Substitutions in a nanobody against a Nocardia DUF4254 domain-containing protein

Target, the DUF4254 domain-containing protein from Nocardia: MLVQRARPRKPSESSALPSPSALLCALGGQHVQGPVSRWARELTELHRQRREQARDLAELERRRAELVDRIDTWATLQLPSAAPGVRLHDVSLGVMIDRMAAVAEEAFHLLMNDDPGGERMHAAWTRLAELEISYTDLVRAVGDGRRRLPPKRVGPLPAPGTE

Starting nanobody, numbered sequentially rather than by an antibody scheme: QVQLVESGGALVQPGGSLRLSCAASGFTSGIRVHRWYRQAPGKEREWVAGIFGRGGITSYEDSVEGRFTISRDDARNTVYLQMNSLKPEDTAVYYCAAIVIKSVRDLSKYWGQGTQVTVSS

Predicted starting complex, target first:
């Protein structure tokens, strides 16, 4: 029997990197189509649980690492291969989205619990904006073939707040 | 375009209960953080409670925690404040607010007109 190599299934929007606005909505707990958006939402929830549950830290870190690895596996399997010699980005997609999830969780926590005009709120939202710009630039560079993503993270994930 | 309309404010006796509603309309997309505030006569407006995200992540000001419960009904696009064990100190105009986030640079805040709660014998 002839074995035919099947292409991975690519639903039109779930086979591309989420837009910056779709990613922000997912990080904020909205249901947005696509596996990367789902895993981003789960990462934000893990960061919230870490804030609240000191006793489960080892399990939360294991689940966080697993989600990061799922994002990186998706990127390897679903994004177009870049030409040889294209510049490698400094961090994997999973690490980048985990950083965004940690900062987004902090920003939303402050929005719920602090003066929305205060310095802590402004600082958190500024950090999130900087990460959104970086993500936007990365999505464009990958789409244009100017950047490759590392296939997996290197080393342990940083603790939230050490970024 | 976006409107928030509070209802349910009333005169009640100490120890009583009220449920405030905040009906929201005109929202299309984005992340919404809903908050209740109150303003007593001669005092600054203060935060009371907030609700965010799927599953209803909630937060409360210390003096109302355990007595007040914020909730949302997404099908009716309405946010509620259940107020139990009311005290005279809870007398205020209660406002609902929404913060809508469509992007990091597209963040808008909306206020309702307020509803009066009076706790008195």
């Amino acid at each position: 029997m002839l074995v035919q190599r099947a292409r991975p299934r690519k639903p039109s929007e779930s086979s591309a990197l989420p837009s910056p606005s779709a990613l922000l909505c997912a990080l904020g707990g909205q249901h947005v189509q696509g596996p990367v958006s789902r895993w981003a939402r789960e990462l934000t929830e893990l960061h919230r649980q870490r804030r609240e549950q000191a006793r489960d830290l080892a399990e939360l870190e294991r689940r966080r690492a697993e989600l990061v690895d799922r994002i990186d596996t998706w990127a390897t399997l679903q994004l177009p291969s870049a030409a040889p010699g294209v510049r490698l980005h400094d961090v994997s997609l999973g690490v980048m989205i985990d950083r965004m999830a940690a900062v987004a969780e902090e920003a939303f926590h402050l929005l719920m619990n602090d003066d929305p005009g205060g310095e802590r709120m402004h600082a958190a939202w500024t950090r999130l904006a900087e990460l959104e710009i970086s993500y936007t630039d990365l999505v464009r560079a990958v789409g244009d073939g100017r950047r490759r993503l590392p296939p997996k993270r290197v080393g342990p994930l940083p603790a939230p707040g050490t970024e | 375009q976006v409107q928030l309309v509070e209802s349910g404010g009333a005169l009640v006796q100490p120890g009583g209960s009220l449920r405030l509603s905040c009906a929201a309309s005109g929202f299309t997309s984005g992340i919404r953080v809903h908050r209740w505030y109150r303003q007593a006569p001669g005092k600054e407006r203060e935060w009371v409670a907030g609700i965010f995200g799927r599953g209803g992540i909630t937060s409360y000001e210390d003096s109302v925690e355990g007595r007040f419960t914020i909730s949302r009904d997404d099908a009716r696009n309405t946010v509620y404040l259940q107020m139990n064990s009311l005290k005279p100190e809870d007398t205020a105009v209660y406002y609902c607010a929404a913060i809508v986030i469509k992007s990091v640079r597209d963040l808008s805040k909306y206020w309702g007109q307020g509803t009066q709660v009076t706790v008195s014998s």

All structures, and every gain, loss or lack of change in stability, were computed rather than measured.

1. The first variant carried I31L in CDR1, where isoleucine lay against target L24, C25, G28 and F108. It was predicted to stabilize the complex and replaced the starting design as the reference. Leucine traded C25 for Q30, and binder R35 gained a salt bridge to target D114. Moving the branch away from the backbone may have improved the fit on this largely nonpolar patch.

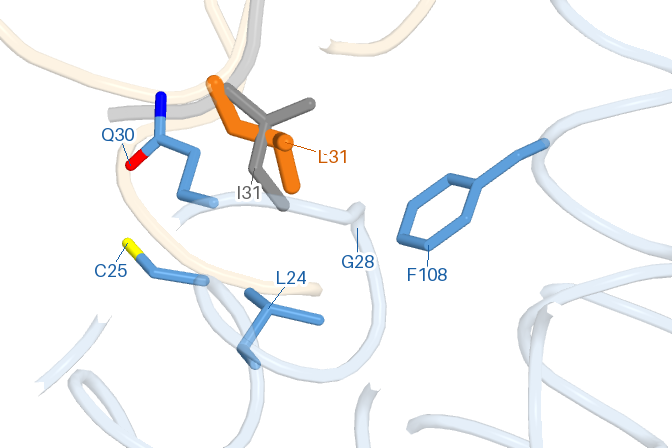
I31L beside target L24, C25, G28, Q30 and F108, with the old side chain gray, the new one orange and target residues blue. Only one of the repeated predictions is pictured each time, with dashes for its possible hydrogen bonds; the text follows the consensus of the predictions, so the two can differ.

2. I57Y replaced a CDR2 isoleucine that touched target R48 and M112. Predicted stability was essentially unchanged, so the reference stayed. Tyrosine kept both contacts and hydrogen-bonded to target E105 and H109, but these bonds perhaps only repaid the cost of displacing water from polar groups.

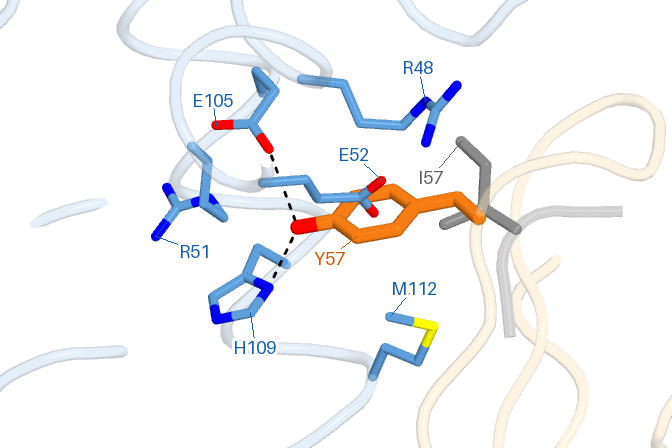
I57Y near target R48, E105, H109 and M112.

3. R32T altered a CDR1 arginine with no consistent target contact. The modelled effect was neutral, and the substitution was not kept. Threonine also found no lasting partner, which probably explained the tolerance, although other binder contacts around target D114 shifted.

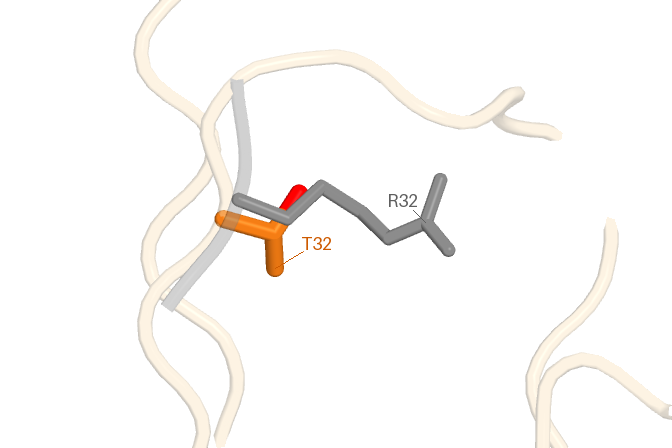
R32T, with no target residue near enough to draw.

4. In CDR3, S103V replaced a serine that only grazed target L24. It was predicted to destabilize the complex greatly and was dropped. Valine reached target S21, while binder I101 lost target F108 and L111. The branched side chain may have shifted the loop at the expense of its hydrophobic packing.

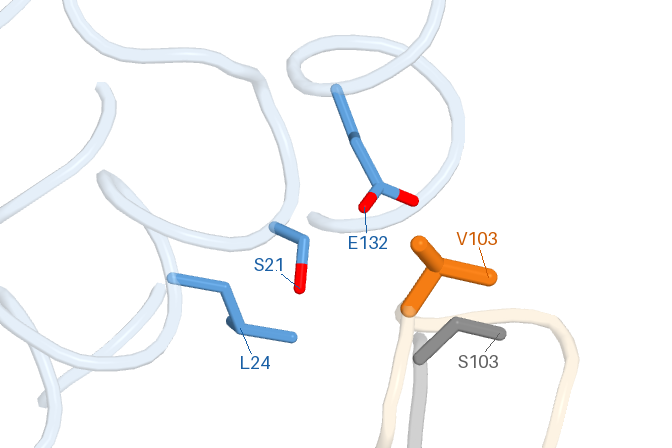
S103V with target S21, L24 and E132.

5. L31Q changed the CDR1 leucine resting on target L24, G28, Q30 and F108. The prediction was a destabilized complex, so leucine remained. Glutamine touched only C25 and Q30, suggesting that a polar amide was a poor partner for L24 and F108.

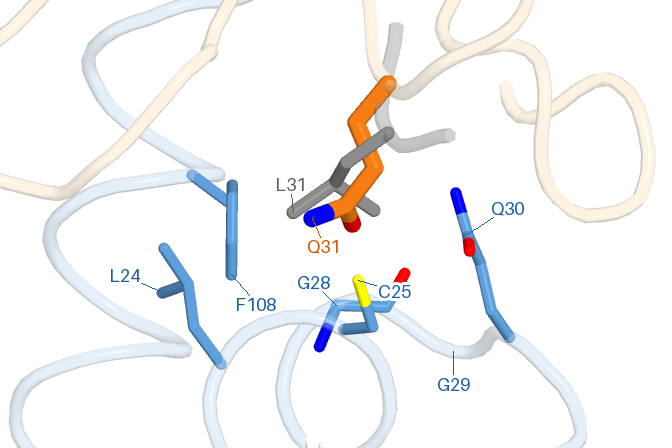
L31Q among target L24, C25, G28, Q30 and F108.

6. I57Y+I99V changed two isoleucines, one in CDR2 against target R48 and M112, the other in CDR3 against target L111. Computed stability stayed about level, and neither was adopted. Valine still reached L111, and tyrosine hydrogen-bonded to target R51, E105 and H109. Again, extra polar contacts apparently offered little net benefit.

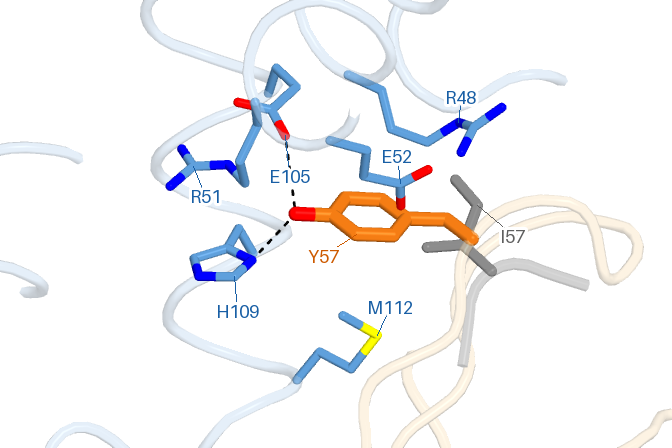
I57Y alongside target R48, R51, E105, H109 and M112.

7. I101F enlarged a CDR3 residue nestled among target F108, L111 and W125. Strong destabilization was predicted, and the reference stood. The variant could not be placed reliably on the target, leaving its contacts unknown. A rigid ring was possibly too bulky for this space.

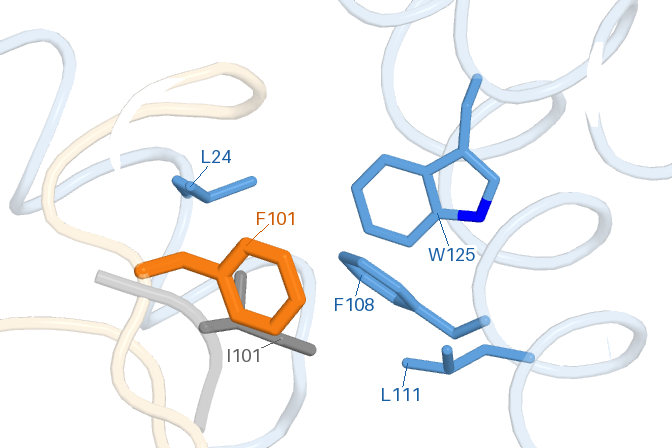
I101F with target L24, F108, L111 and W125.

8. V104I+L107T altered two CDR3 residues: valine contacted target L24, W125, L128, A129 and E132, and leucine leaned on W125. The pair was predicted to destabilize the complex and was discarded. I104 retained those partners and added a backbone hydrogen bond to E132, whereas T107 had no persistent contact. Lost packing on the tryptophan was a plausible cause, though neither substitution was tested alone.

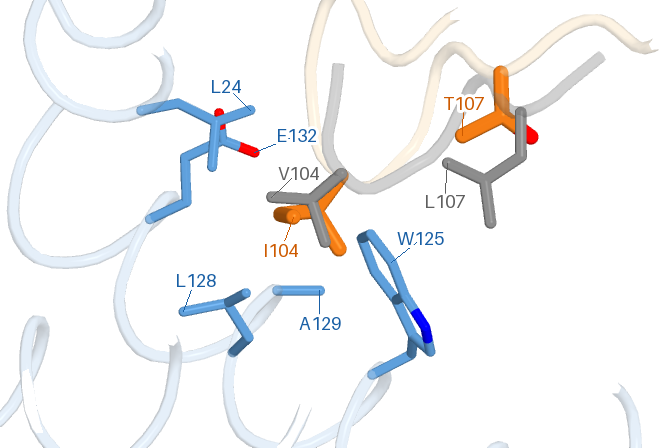
V104I+L107T near target L24, W125, L128, A129 and E132.

9. L107E put an acid in place of that same leucine on target W125. The complex was predicted to be sharply destabilized, so leucine was retained. Glutamate merely brushed target L111 and W125, probably because a carboxylate prefers water to a hydrophobic surface.

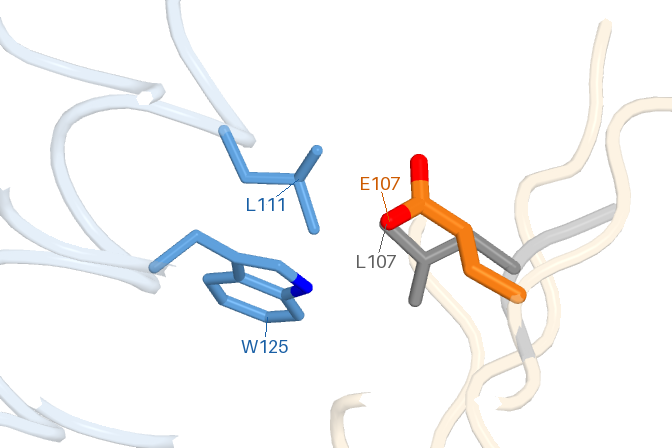
L107E beside target L111 and W125.

10. R35S+F52R spanned CDR1 and CDR2. Binder R35 had formed a salt bridge with target D114 and a hydrogen bond to the L111 backbone, while binder F52 lay on target G28 and F108. Predicted to stabilize the complex, this variant became the reference. S35 only skimmed target M112, but R52 packed against F108 and M112 and hydrogen-bonded to the G28 backbone. Binder R54 also gained a main-chain hydrogen bond with target G29. Arginine may have suited this site by pairing a nonpolar stem with a polar tip, although the gain belonged to both substitutions together.

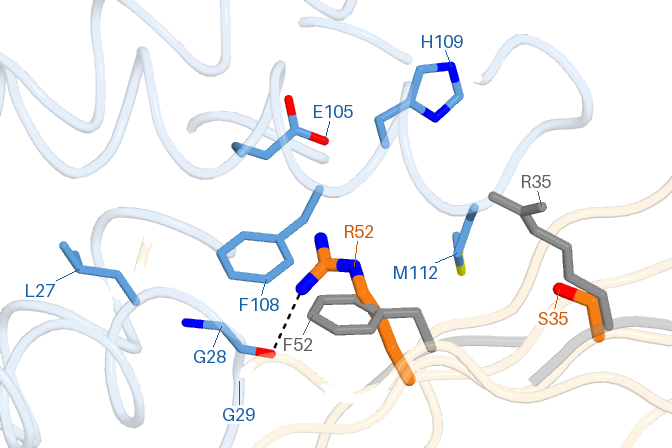
R35S+F52R with target G28, G29, F108 and M112.

11. G53N+S103P replaced a CDR2 glycine lightly touching target G28 and G29, and the CDR3 serine near target L24. The pair was predicted to destabilize the complex severely and was set aside. No dependable binding arrangement emerged. Asparagine might have crowded the target, or proline might have distorted CDR3.

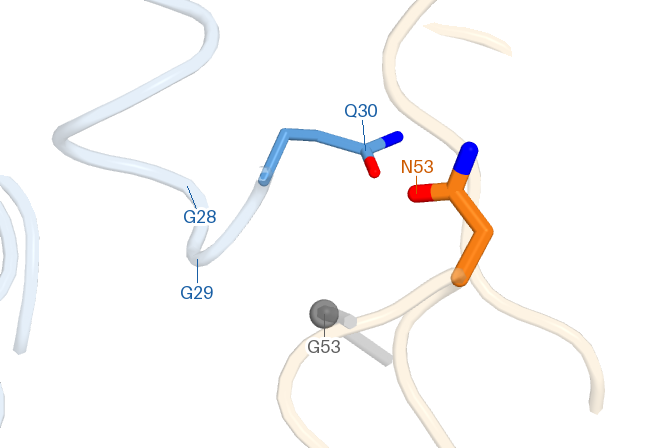
G53N, overlaid on the reference pose, near target G28, G29 and Q30.

12. R52F+V104P removed the CDR2 arginine on target G28, F108 and M112, and the CDR3 valine that touched target L24, L128, A129 and E132 and bonded to W125 through its backbone. Destabilization was predicted, leaving the reference unchanged. Phenylalanine kept the packing without the G28 bond, and proline lost L24 and met W125 without a hydrogen bond. Binder R54 also lost its bond to target G29. Any of these losses could have contributed.

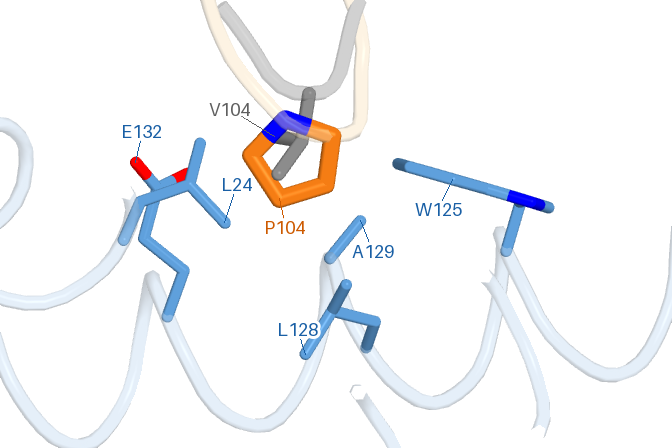
V104P among target L24, W125, L128, A129 and E132.

13. R52I alone replaced the arginine that bonded to target G28 and lay across F108 and M112. It was predicted to destabilize the complex greatly and was not kept. Isoleucine preserved the packing but not the bond; binder R54 lost target G29 and H31, and binder V33 lost M112. The penalty may have reflected this wider loosening more than the single missing bond.

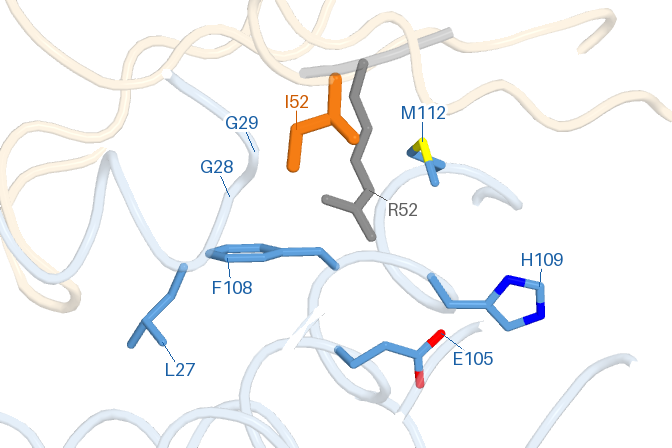
R52I beside target G28, G29, F108 and M112.

14. R54D+V104A changed a CDR2 arginine that touched target H31 and shared a main-chain bond with G29, plus the CDR3 valine contacting target L24, W125, L128, A129 and E132. The combination was predicted to stabilize the complex and became the reference. Aspartate kept the arginine's contacts, reached target Q30 and hydrogen-bonded to the H31 backbone. Alanine gave up L24, and its backbone bond moved from W125 to E132. Shorter side chains perhaps let both loops settle closer, but their contributions were not separated.

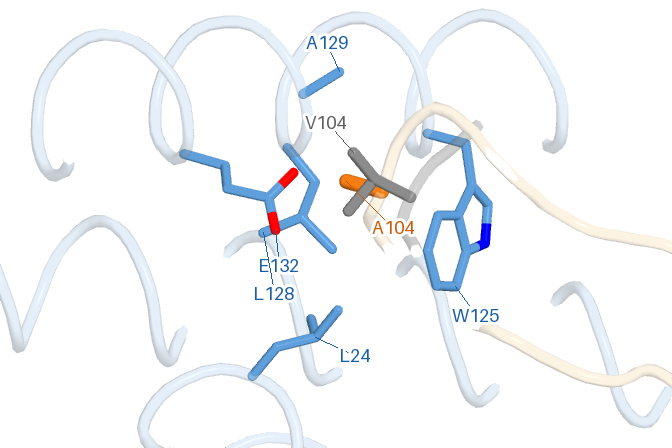
V104A near target L24, W125, L128, A129 and E132.

15. R52I was repeated on the new reference, where arginine still engaged target G28, F108 and M112. This time predicted stability hardly moved, and arginine was retained. Isoleucine again lacked the G28 bond, and binder D54 lost its bond to target G29 but held on to H31. That hold may have cushioned the change, illustrating how a substitution's effect can depend on the surrounding sequence.

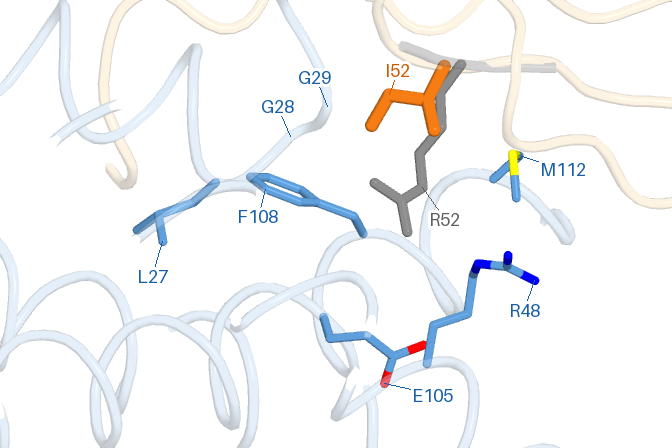
R52I with target G28, G29, R48, F108 and M112.

The best design was variant 14, carrying I31L+R35S+F52R+R54D+V104A. It was predicted to form a far more stable complex than the starting nanobody, with a confidently modelled interface.

Its sequence was: QVQLVESGGALVQPGGSLRLSCAASGFTSGLRVHSWYRQAPGKEREWVAGIRGDGGITSYEDSVEGRFTISRDDARNTVYLQMNSLKPEDTAVYYCAAIVIKSARDLSKYWGQGTQVTVSS

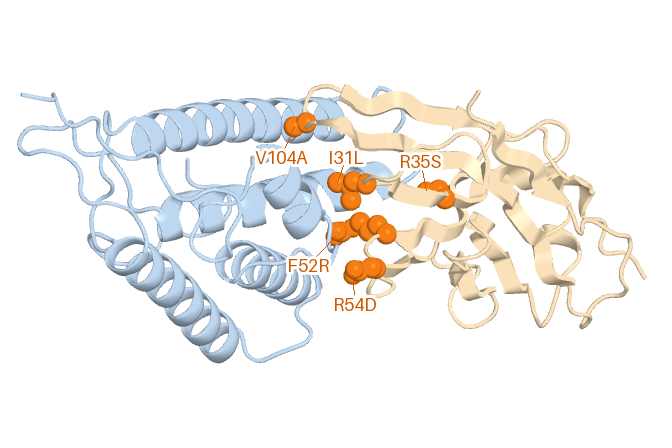
The final complex, with the target pale blue, the binder pale orange and side chains that differ from the start as orange spheres.

Overall, the predictions favored aliphatic side chains over the target's hydrophobic helical surface: binder L31 against L24 and F108, V33 against F108 and M112, I99 against L111, and I101 and L107 against L111 and W125. Framework W47 covered target M112 to D114, and binder R105 lay on target A129 and I133. They also favored polar CDR2 side chains able to bond to the target backbone at G28 and H31, namely R52, introduced with a small S35, and D54, introduced with a small A104.

The changes to avoid, by these predictions, were polar or charged residues at binder positions 31 and 107, phenylalanine at 101, valine at 103, and the proline-containing pairs tried in CDR3. Isoleucine at 52 was tolerated only once D54 and A104 were present, and extra hydrogen bonds from tyrosine at 57 brought no clear predicted gain.